Designing a nanobody against a ChrR cupin-like domain protein

The target is a ChrR cupin-like domain protein from Gammaproteobacteria.

Target sequence: MIIPFMKENIKWSKTPFSGVEFCWLSEKTENGRTAILKFDDHAELPLHNHPGWEQIYVLEGRLQINSEIYKTNDFALIEGKTDHSILALEPSKYITISQIEGVNIIE

Starting nanobody: QVQLVESGGGLVQAGDSLRLSCAASGRTLGKYATAWFRQAPGKEREFVAAINWSGETTYYADSVRGRFTISKDNAKNTVNLRMNSLKSEDTAIYYCAAYVAYLDDEYRDEDDYQYWGQGTQVTVSS

The predicted pose of the binder on its target:
């Protein structure tokens, strides 16, 4: 069975982090769940980790993930329980696939 | 770190109302989805109700929809569950749970929750 999601159906929802919005592209499955995220210029997710892995594919813009800068078509696999932060160096979008949706904020 | 403490449990009769409170300390709940789960003796823990980080959106298990109301009080840093029209099948230990839900969903998966209270017993006698 193919479950489509067409770009015209993207509706941006707010997150608790200013300048960061998202839309679910899929339902949760045994293979994770896919979202698209949109970051305003200099919007950020603070240092955090997830219990499971996360895969990030950058669609546009420039994102600093920890010490590395990711641009259009760059990819990161973030293994479970790996601390990371995300800062948009310009307006940016990426697709993420997350195995488990929970977040642990690091102080 | 978030520390969660439930209160308000007790023994009541069928048809009664009860209000559970979940007090958070360590951090404010402004970035957290918060939920109530319950576990009856000999059964798996099950989802009851959730409220998103902003307090604007609530979710309910079908078994409690229309009878239970979850709400968030940011000034007191609490999440409350008002339980009306209680039934014997509502007897359980009720747990408050929270996690940072930066992507909004229905909050039903207990595996997403990082912080858990110790639980409060609700007993509904007929």
């Amino acid at each position: 069975m193919i479950i489509p999601f067409m770009k015209e159906n993207i509706k941006w929802s707010k997150t608790p982090f200013s300048g960061v919005e998202f839309c679910w592209l899929s339902e949760k499955t045994e293979n994770g769940r896919t979202a698209i995220l949109k970051f305003d210029d200099h919007a950020e997710l603070p240092l955090h980790n997830h219990p499971g892995w996360e895969q990030i594919y950058v669609l546009e813009g420039r994102l600093q993930i920890n010490s590395e800068i990711y641009k259009t078509n760059d990819f990161a696999l973030i293994e479970g329980k790996t601390d990371h932060s995300i800062l948009a160096l310009e307006p940016s979008k990426y697709i993420t696939i997350s195995q488990i949706e929970g977040v642990n904020i690091i102080e | 770190q978030v520390q969660l403490v439930e209160s308000g449990g007790g023994l009541v009769q069928a048809g009664d109302s009860l209000r559970l409170s979940c007090a958070a300390s360590g951090r404010t709940l402004g970035k957290y989805a918060t939920a109530w789960f319950r576990q009856a003796p000999g059964k798996e823990r099950e989802f009851v109700a959730a409220i998103n980080w902003s307090g604007e959106t609530t979710y309910y298990a079908d078994s409690v929809r229309g009878r239970f109301t979850i709400s968030k009080d940011n000034a007191k840093n609490t999440v409350n569950l008002r339980m009306n029209s209680l039934k014997s099948e509502d007897t359980a230990i009720y747990y408050c749970a929270a996690y940072v839900a930066y992507l909004d969903d229905e909050y039903r998966d207990e595996d997403d929750y990082q912080y858990w209270g110790q639980g409060t017993q609700v007993t509904v006698s007929s």

The site on the target combines strand residues, including F22, W24, R33, A35, L37 and L45, with loops carrying K14 to F17, K28, H48 and E101 to E107. Numbering runs sequentially along each chain, not by an antibody scheme, and all edits are in the binder. Every structure and binding outcome here is computed, not measured. Each mutant is compared with the baseline, the best design up to that point.

1. What do V100E and D105T do in CDR3, where V100 rests against target F17, V103 and I105, and D105 lies near target E101? The mutant is expected to be a much stronger binder and becomes the baseline. Binder E100 keeps only the I105 contact, while T105 hydrogen-bonds to target R33 and E101. Replacing charge repulsion with hydrogen bonds plausibly outweighs some lost CDR1 packing, though neither edit is tested alone.

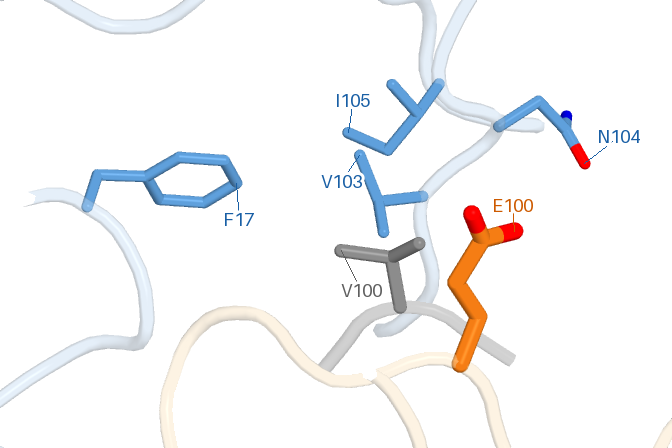
V100E beside target F17, V103 and I105, with the old side chain gray, the new one orange and target residues blue. Here and below, any dashes link polar atoms that lie close in one sampled model; the discussion ignores those that don't recur across predictions.

2. How do A101V and L103K fare, when A101 only grazes the target and L103 contacts its F22, W24 and L37? They are predicted to be tolerated, with no clear gain, and the baseline stays. Binder V101 meets target E101, and K103 trades L37 for A35. Lysine's carbon chain may stand in for leucine against the two aromatic rings.

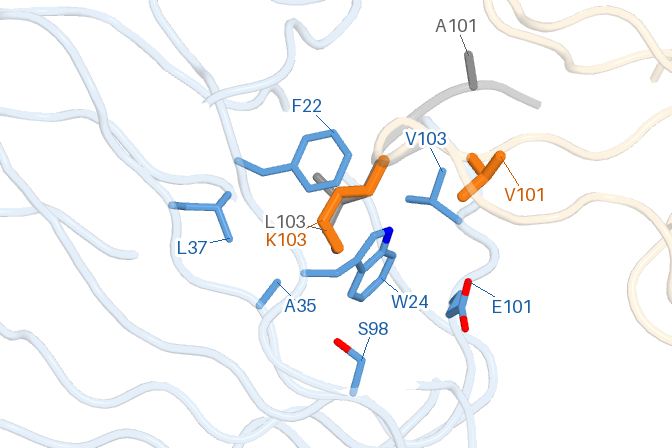
L103K and A101V with target F22, W24, A35, L37 and E101.

3. What if L103K, at that aromatic patch, comes with Q114K, whose CDR3 glutamine brushes target V103 and N104? This pair is expected to reduce affinity sharply. K103 sits as before, and K114 hydrogen-bonds to target N104. These contacts do not explain so large a loss.

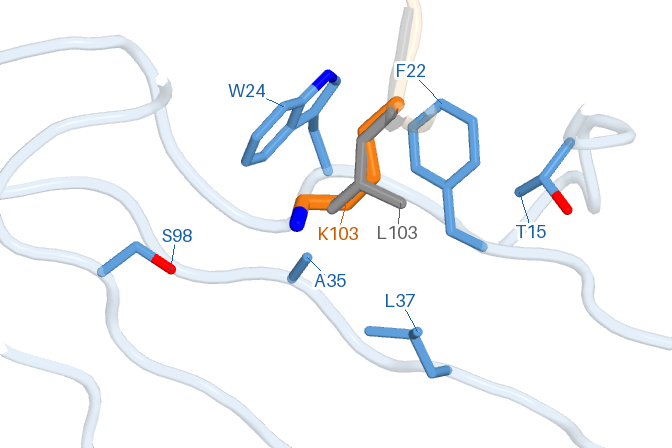
L103K among target F22, W24, A35 and L37.

4. And if L103K joins Y99R and E106G in CDR3, where Y99 skims target E101 and G102 and E106 has no steady partner? The combination is expected to hurt. Neither R99 nor G106 makes a lasting contact, although binder K31 and Y102 gain packing. Added positive charge or a flexible glycine might unsettle the loop.

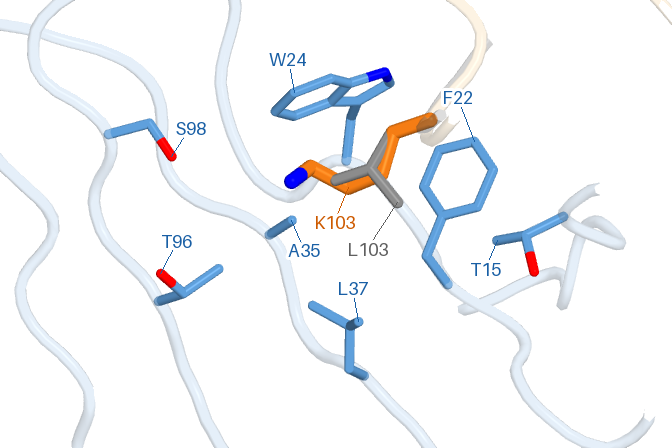
L103K with target F22, W24, L37 and T96.

5. What comes of K31T, at a CDR1 lysine now without a regular partner, together with A101V at the lightly engaged alanine? Predicted affinity is essentially unchanged, so neither edit is kept. Binder T31 reaches target P16 and binder E100 pairs backbones with target V103, but L103 loses target L37. The gains and losses may cancel.

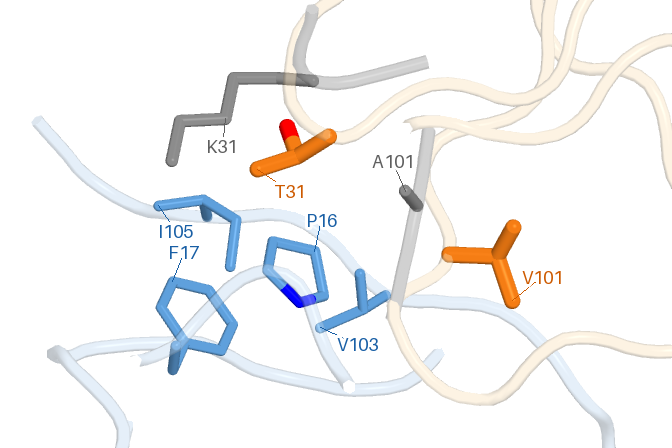
K31T and A101V near target P16, F17, V103 and I105.

6. What follows from W53M, D104T and D112N? In CDR2, W53 lies along target K14, T15 and P16; in CDR3, D104 has a backbone hydrogen bond to target W24, and D112 grazes target K28. The set is predicted to be severely damaging. No reliable binding arrangement emerges, possibly because methionine cannot replace tryptophan's broad face, but any of the edits could contribute.

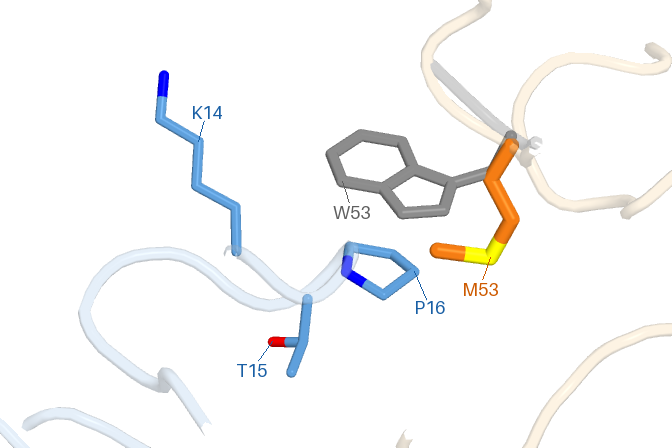
W53M laid onto the baseline's pose, by target K14, T15 and P16.

7. How does L103K do alongside Y102I, which replaces a CDR3 tyrosine touching target L45, H50 and V103? The mutant is expected to be a weaker binder. I102 contacts target T15, L45, H48 and V103, while K103 again meets F22, W24 and A35. Both positions stay engaged, leaving the cause unclear.

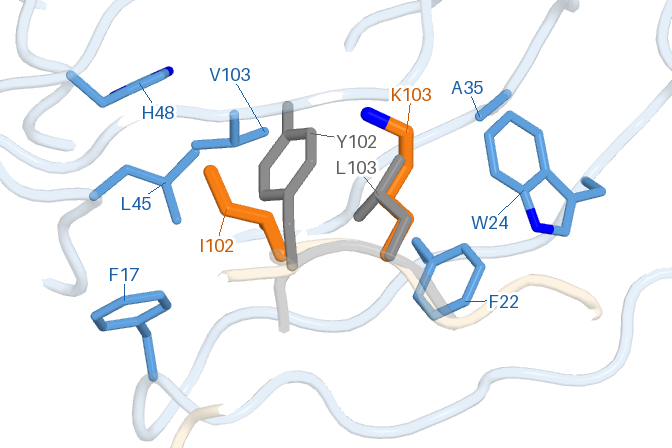
Y102I and L103K with target F22, W24, L45, H48 and V103.

8. What about L103Q at the aromatic patch, plus D109T at a CDR3 aspartate that forms a salt bridge with target K28? Together they are expected to hurt badly. The binder's placement becomes uncertain, perhaps because it gives up hydrophobic packing and a charge pair at once.

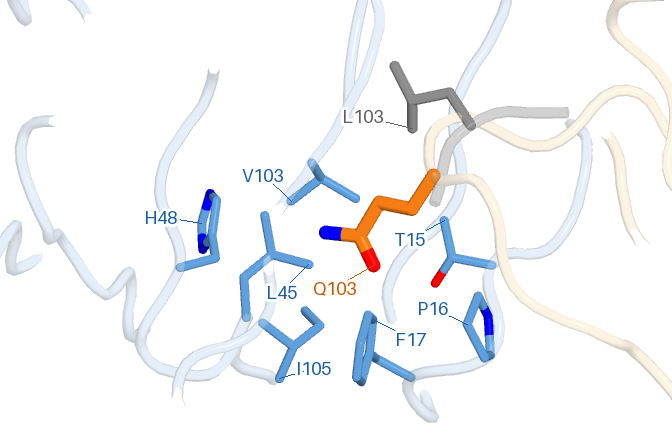
L103Q, with target T15, P16, F17, L45 and H48 drawn.

9. What happens with W53F, D104W and D112P, at the residues facing target K14 to P16, W24 and K28, respectively? A far weaker binder is expected, and its position on the target cannot be trusted. A smaller ring at 53, extra bulk at 104 and a backbone-restricting proline at 112 could each disturb the fit.

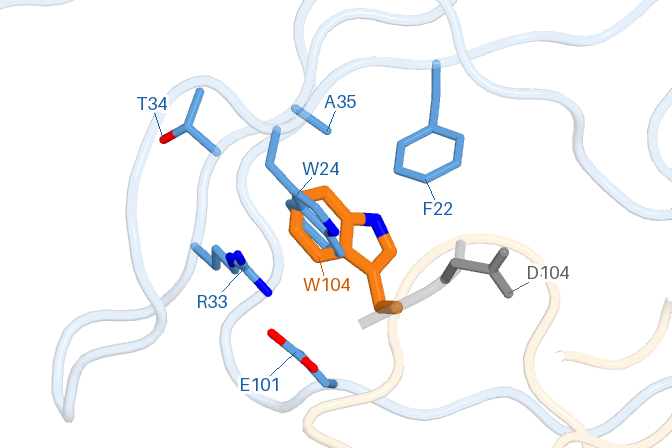
D104W superimposed on the baseline's pose, near target F22, W24 and R33.

10. Where does pairing K31T with L103K lead, given that K31 is unengaged and L103 touches target F22, W24 and L37? The pair is expected to enhance affinity, and both edits enter the baseline. T31 nestles against target P16 and F17, and K103 against F22, W24 and A35. Binder R27 and Y99 gain hydrogen bonds to the backbone of target I105 and G102, respectively. Neither edit brings a gain with its earlier partners, so the benefit may depend on how CDR1 and CDR3 settle together.

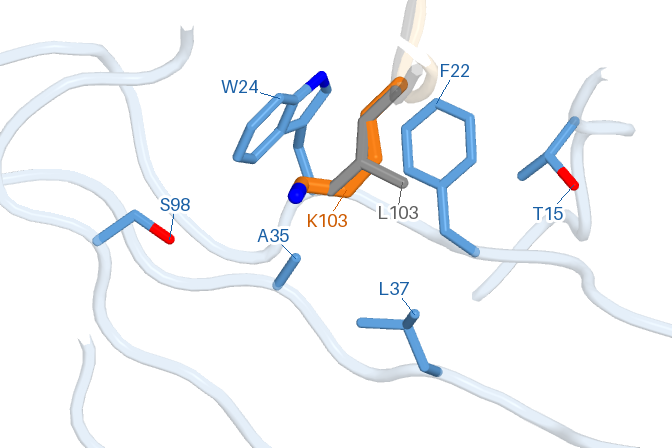
L103K beside target T15, F22, W24 and A35.

11. What is the effect of Y102I, T105E and Q114K? Binder Y102 now touches target T15 to F17, L45 and V103, while T105 hydrogen-bonds to target R33 and E101, and Q114 to the backbone of target V103. The edits are predicted to be damaging. I102 stays packed and K114 bonds to target N104, but E105 puts a negative charge back beside target E101. That repulsion is a likely contributor.

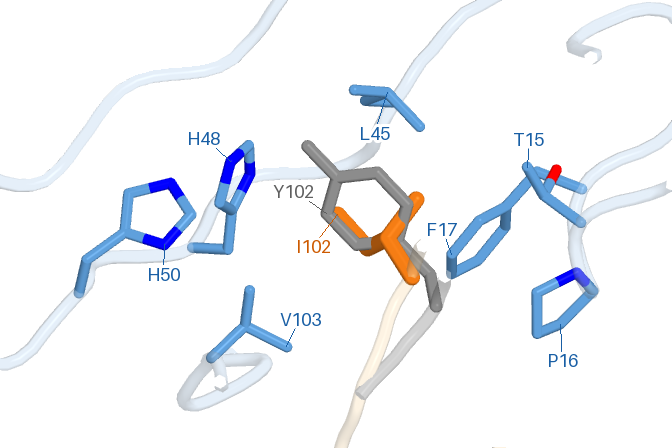
Y102I amid target T15, F17, L45, H48, H50 and V103.

12. How do Y99F and E100G play out, when Y99 bonds to the backbone of target G102 and E100 both packs against and hydrogen-bonds with target V103 and I105? They are expected to reduce affinity greatly. F99 still touches G102 but loses the hydrogen bond, and G100 retains only the backbone pairing with V103. Removing the hydroxyl and the glutamate side chain probably loosens the hold on this target loop.

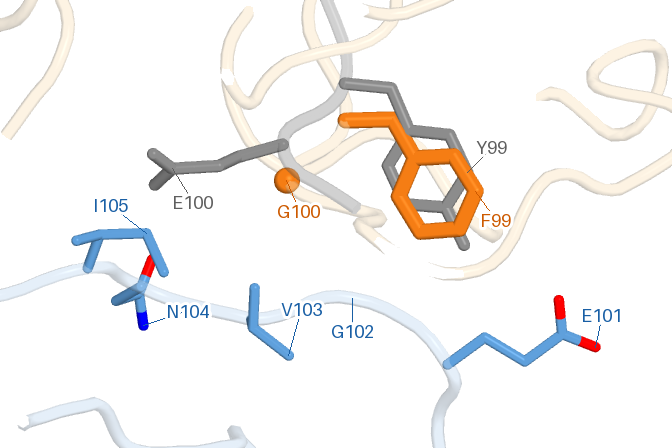
E100G and Y99F along target E101 to I105.

13. What if T57I, at a CDR2 position with no steady contact, accompanies A101V and Y102I? Binder A101 grazes target V103, and Y102 lies among T15 to F17, L45 and V103. The trio is predicted to be advantageous and is carried forward as the baseline. I57 remains unengaged, V101 touches only lightly, and I102 fits against target T15, F17, L45, H48 and V103. A branched hydrophobe may suit this pocket, but Y102I also appears in two losing mutants, so its neighbors seem to matter.

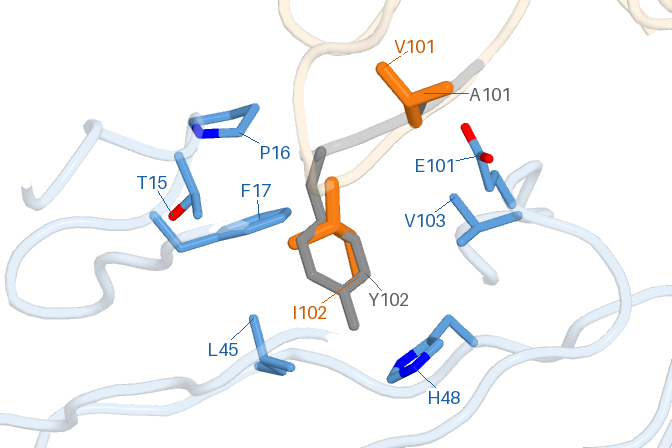
Y102I and A101V with target T15, F17, L45, H48, E101 and V103.

14. What results from G30Y, W53S and D109L, where G30 in CDR1 skims target P16, W53 covers target K14 to P16, and D109 pairs with target K28? The edits are expected to hurt severely, leaving no dependable model of the complex. Losing the large ring and the salt bridge may be responsible, as may crowding by the tyrosine.

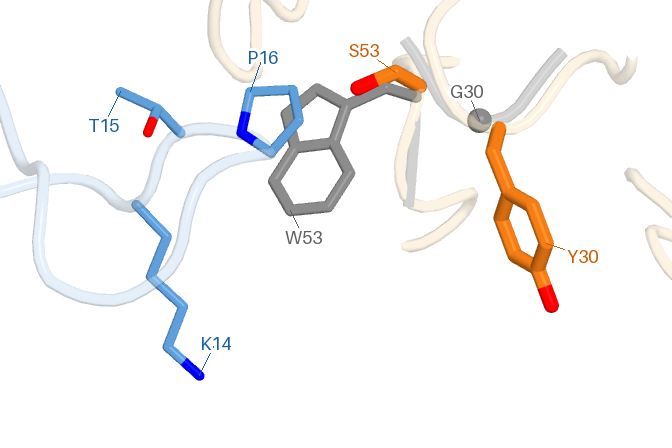
W53S and G30Y placed on the baseline's pose, by target K14, T15 and P16.

15. How does the binder respond to I102K and K103F, with I102 in the pocket around target F17 and L45, and K103 on target F22, W24 and A35? It is expected to be a much weaker binder, with no convincing placement. Burying a charge in that largely nonpolar pocket is a plausible cause, though phenylalanine could also fit poorly at 103.

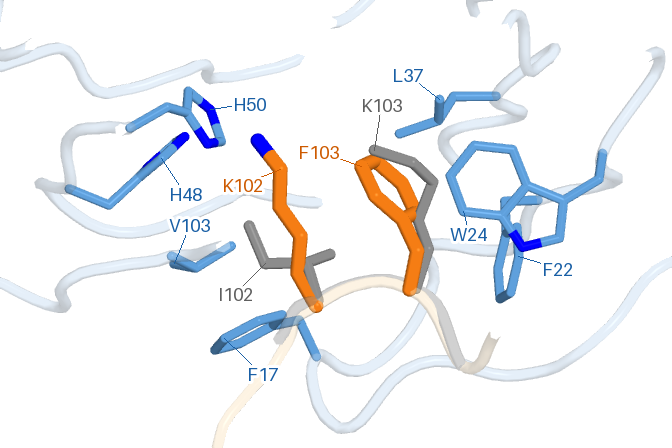
I102K and K103F with target F17, F22, W24, L37 and H48.

16. What do T105R and D109A bring, given T105's hydrogen bonds to target R33 and E101 and D109's salt bridge with target K28? They are expected to reduce affinity. R105 forms a salt bridge with E101, but A109 has no partner, and binder Y99 and E100 lose hydrogen bonds to target G102 and V103. The new charge pair apparently does not repay those losses.

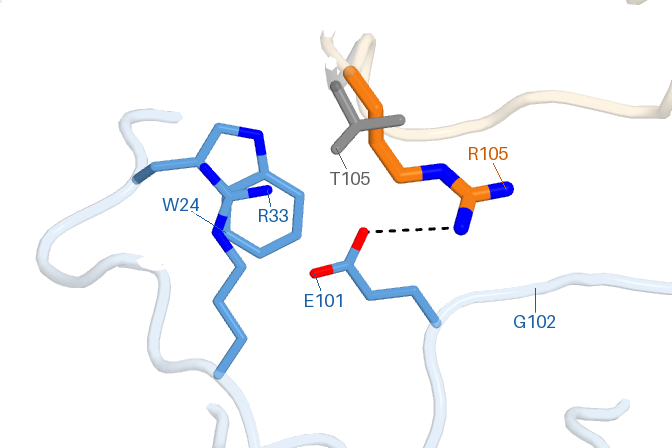
T105R near target W24, R33, E101 and G102.

The best design overall is mutant 13, which carries K31T, T57I, V100E, A101V, Y102I, L103K and D105T. It is expected to be a much stronger binder than the starting nanobody, and its interface is modelled with confidence.

Final nanobody: QVQLVESGGGLVQAGDSLRLSCAASGRTLGTYATAWFRQAPGKEREFVAAINWSGEITYYADSVRGRFTISKDNAKNTVNLRMNSLKSEDTAIYYCAAYEVIKDTEYRDEDDYQYWGQGTQVTVSS

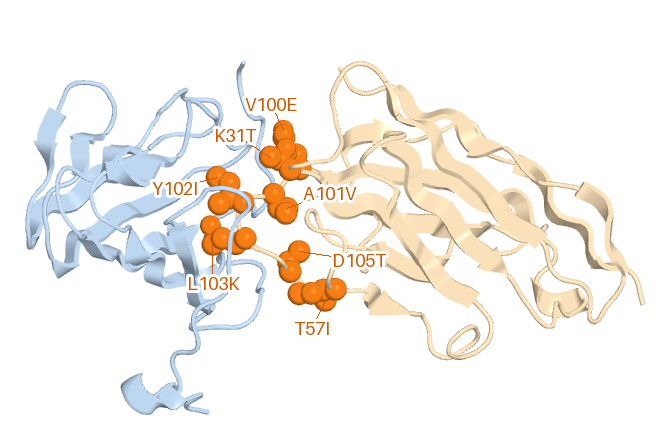
The whole final complex, with the target pale blue, the binder pale orange and side chains that differ from the start as orange spheres.

What, then, does this target want from a binder? The predictions favor an interface carried mainly by CDR3, though grouped edits make each position's preference an inference. Binder position 102 suits a hydrophobic or aromatic side chain, isoleucine or tyrosine, against target L45 and V103. Position 103 suits the carbon chain of leucine or, with suitable partners, lysine across target F22 and W24. Outside CDR3, the broad ring of W53 and the small T31 cover the target loop around P16.

Around that packing, the predictions favor specific polar contacts: binder Y99, E100 and Q114 hydrogen-bonding to the target backbone between G102 and I105, a neutral threonine at 105 reaching target R33 and E101, D104 keeping its backbone bond to target W24, and aspartates at 109 and 112 facing target K28. They disfavor combinations that put an acid at binder position 105, lysine at 102 or 114, or glycine at 100, and those that give up W53 or D109.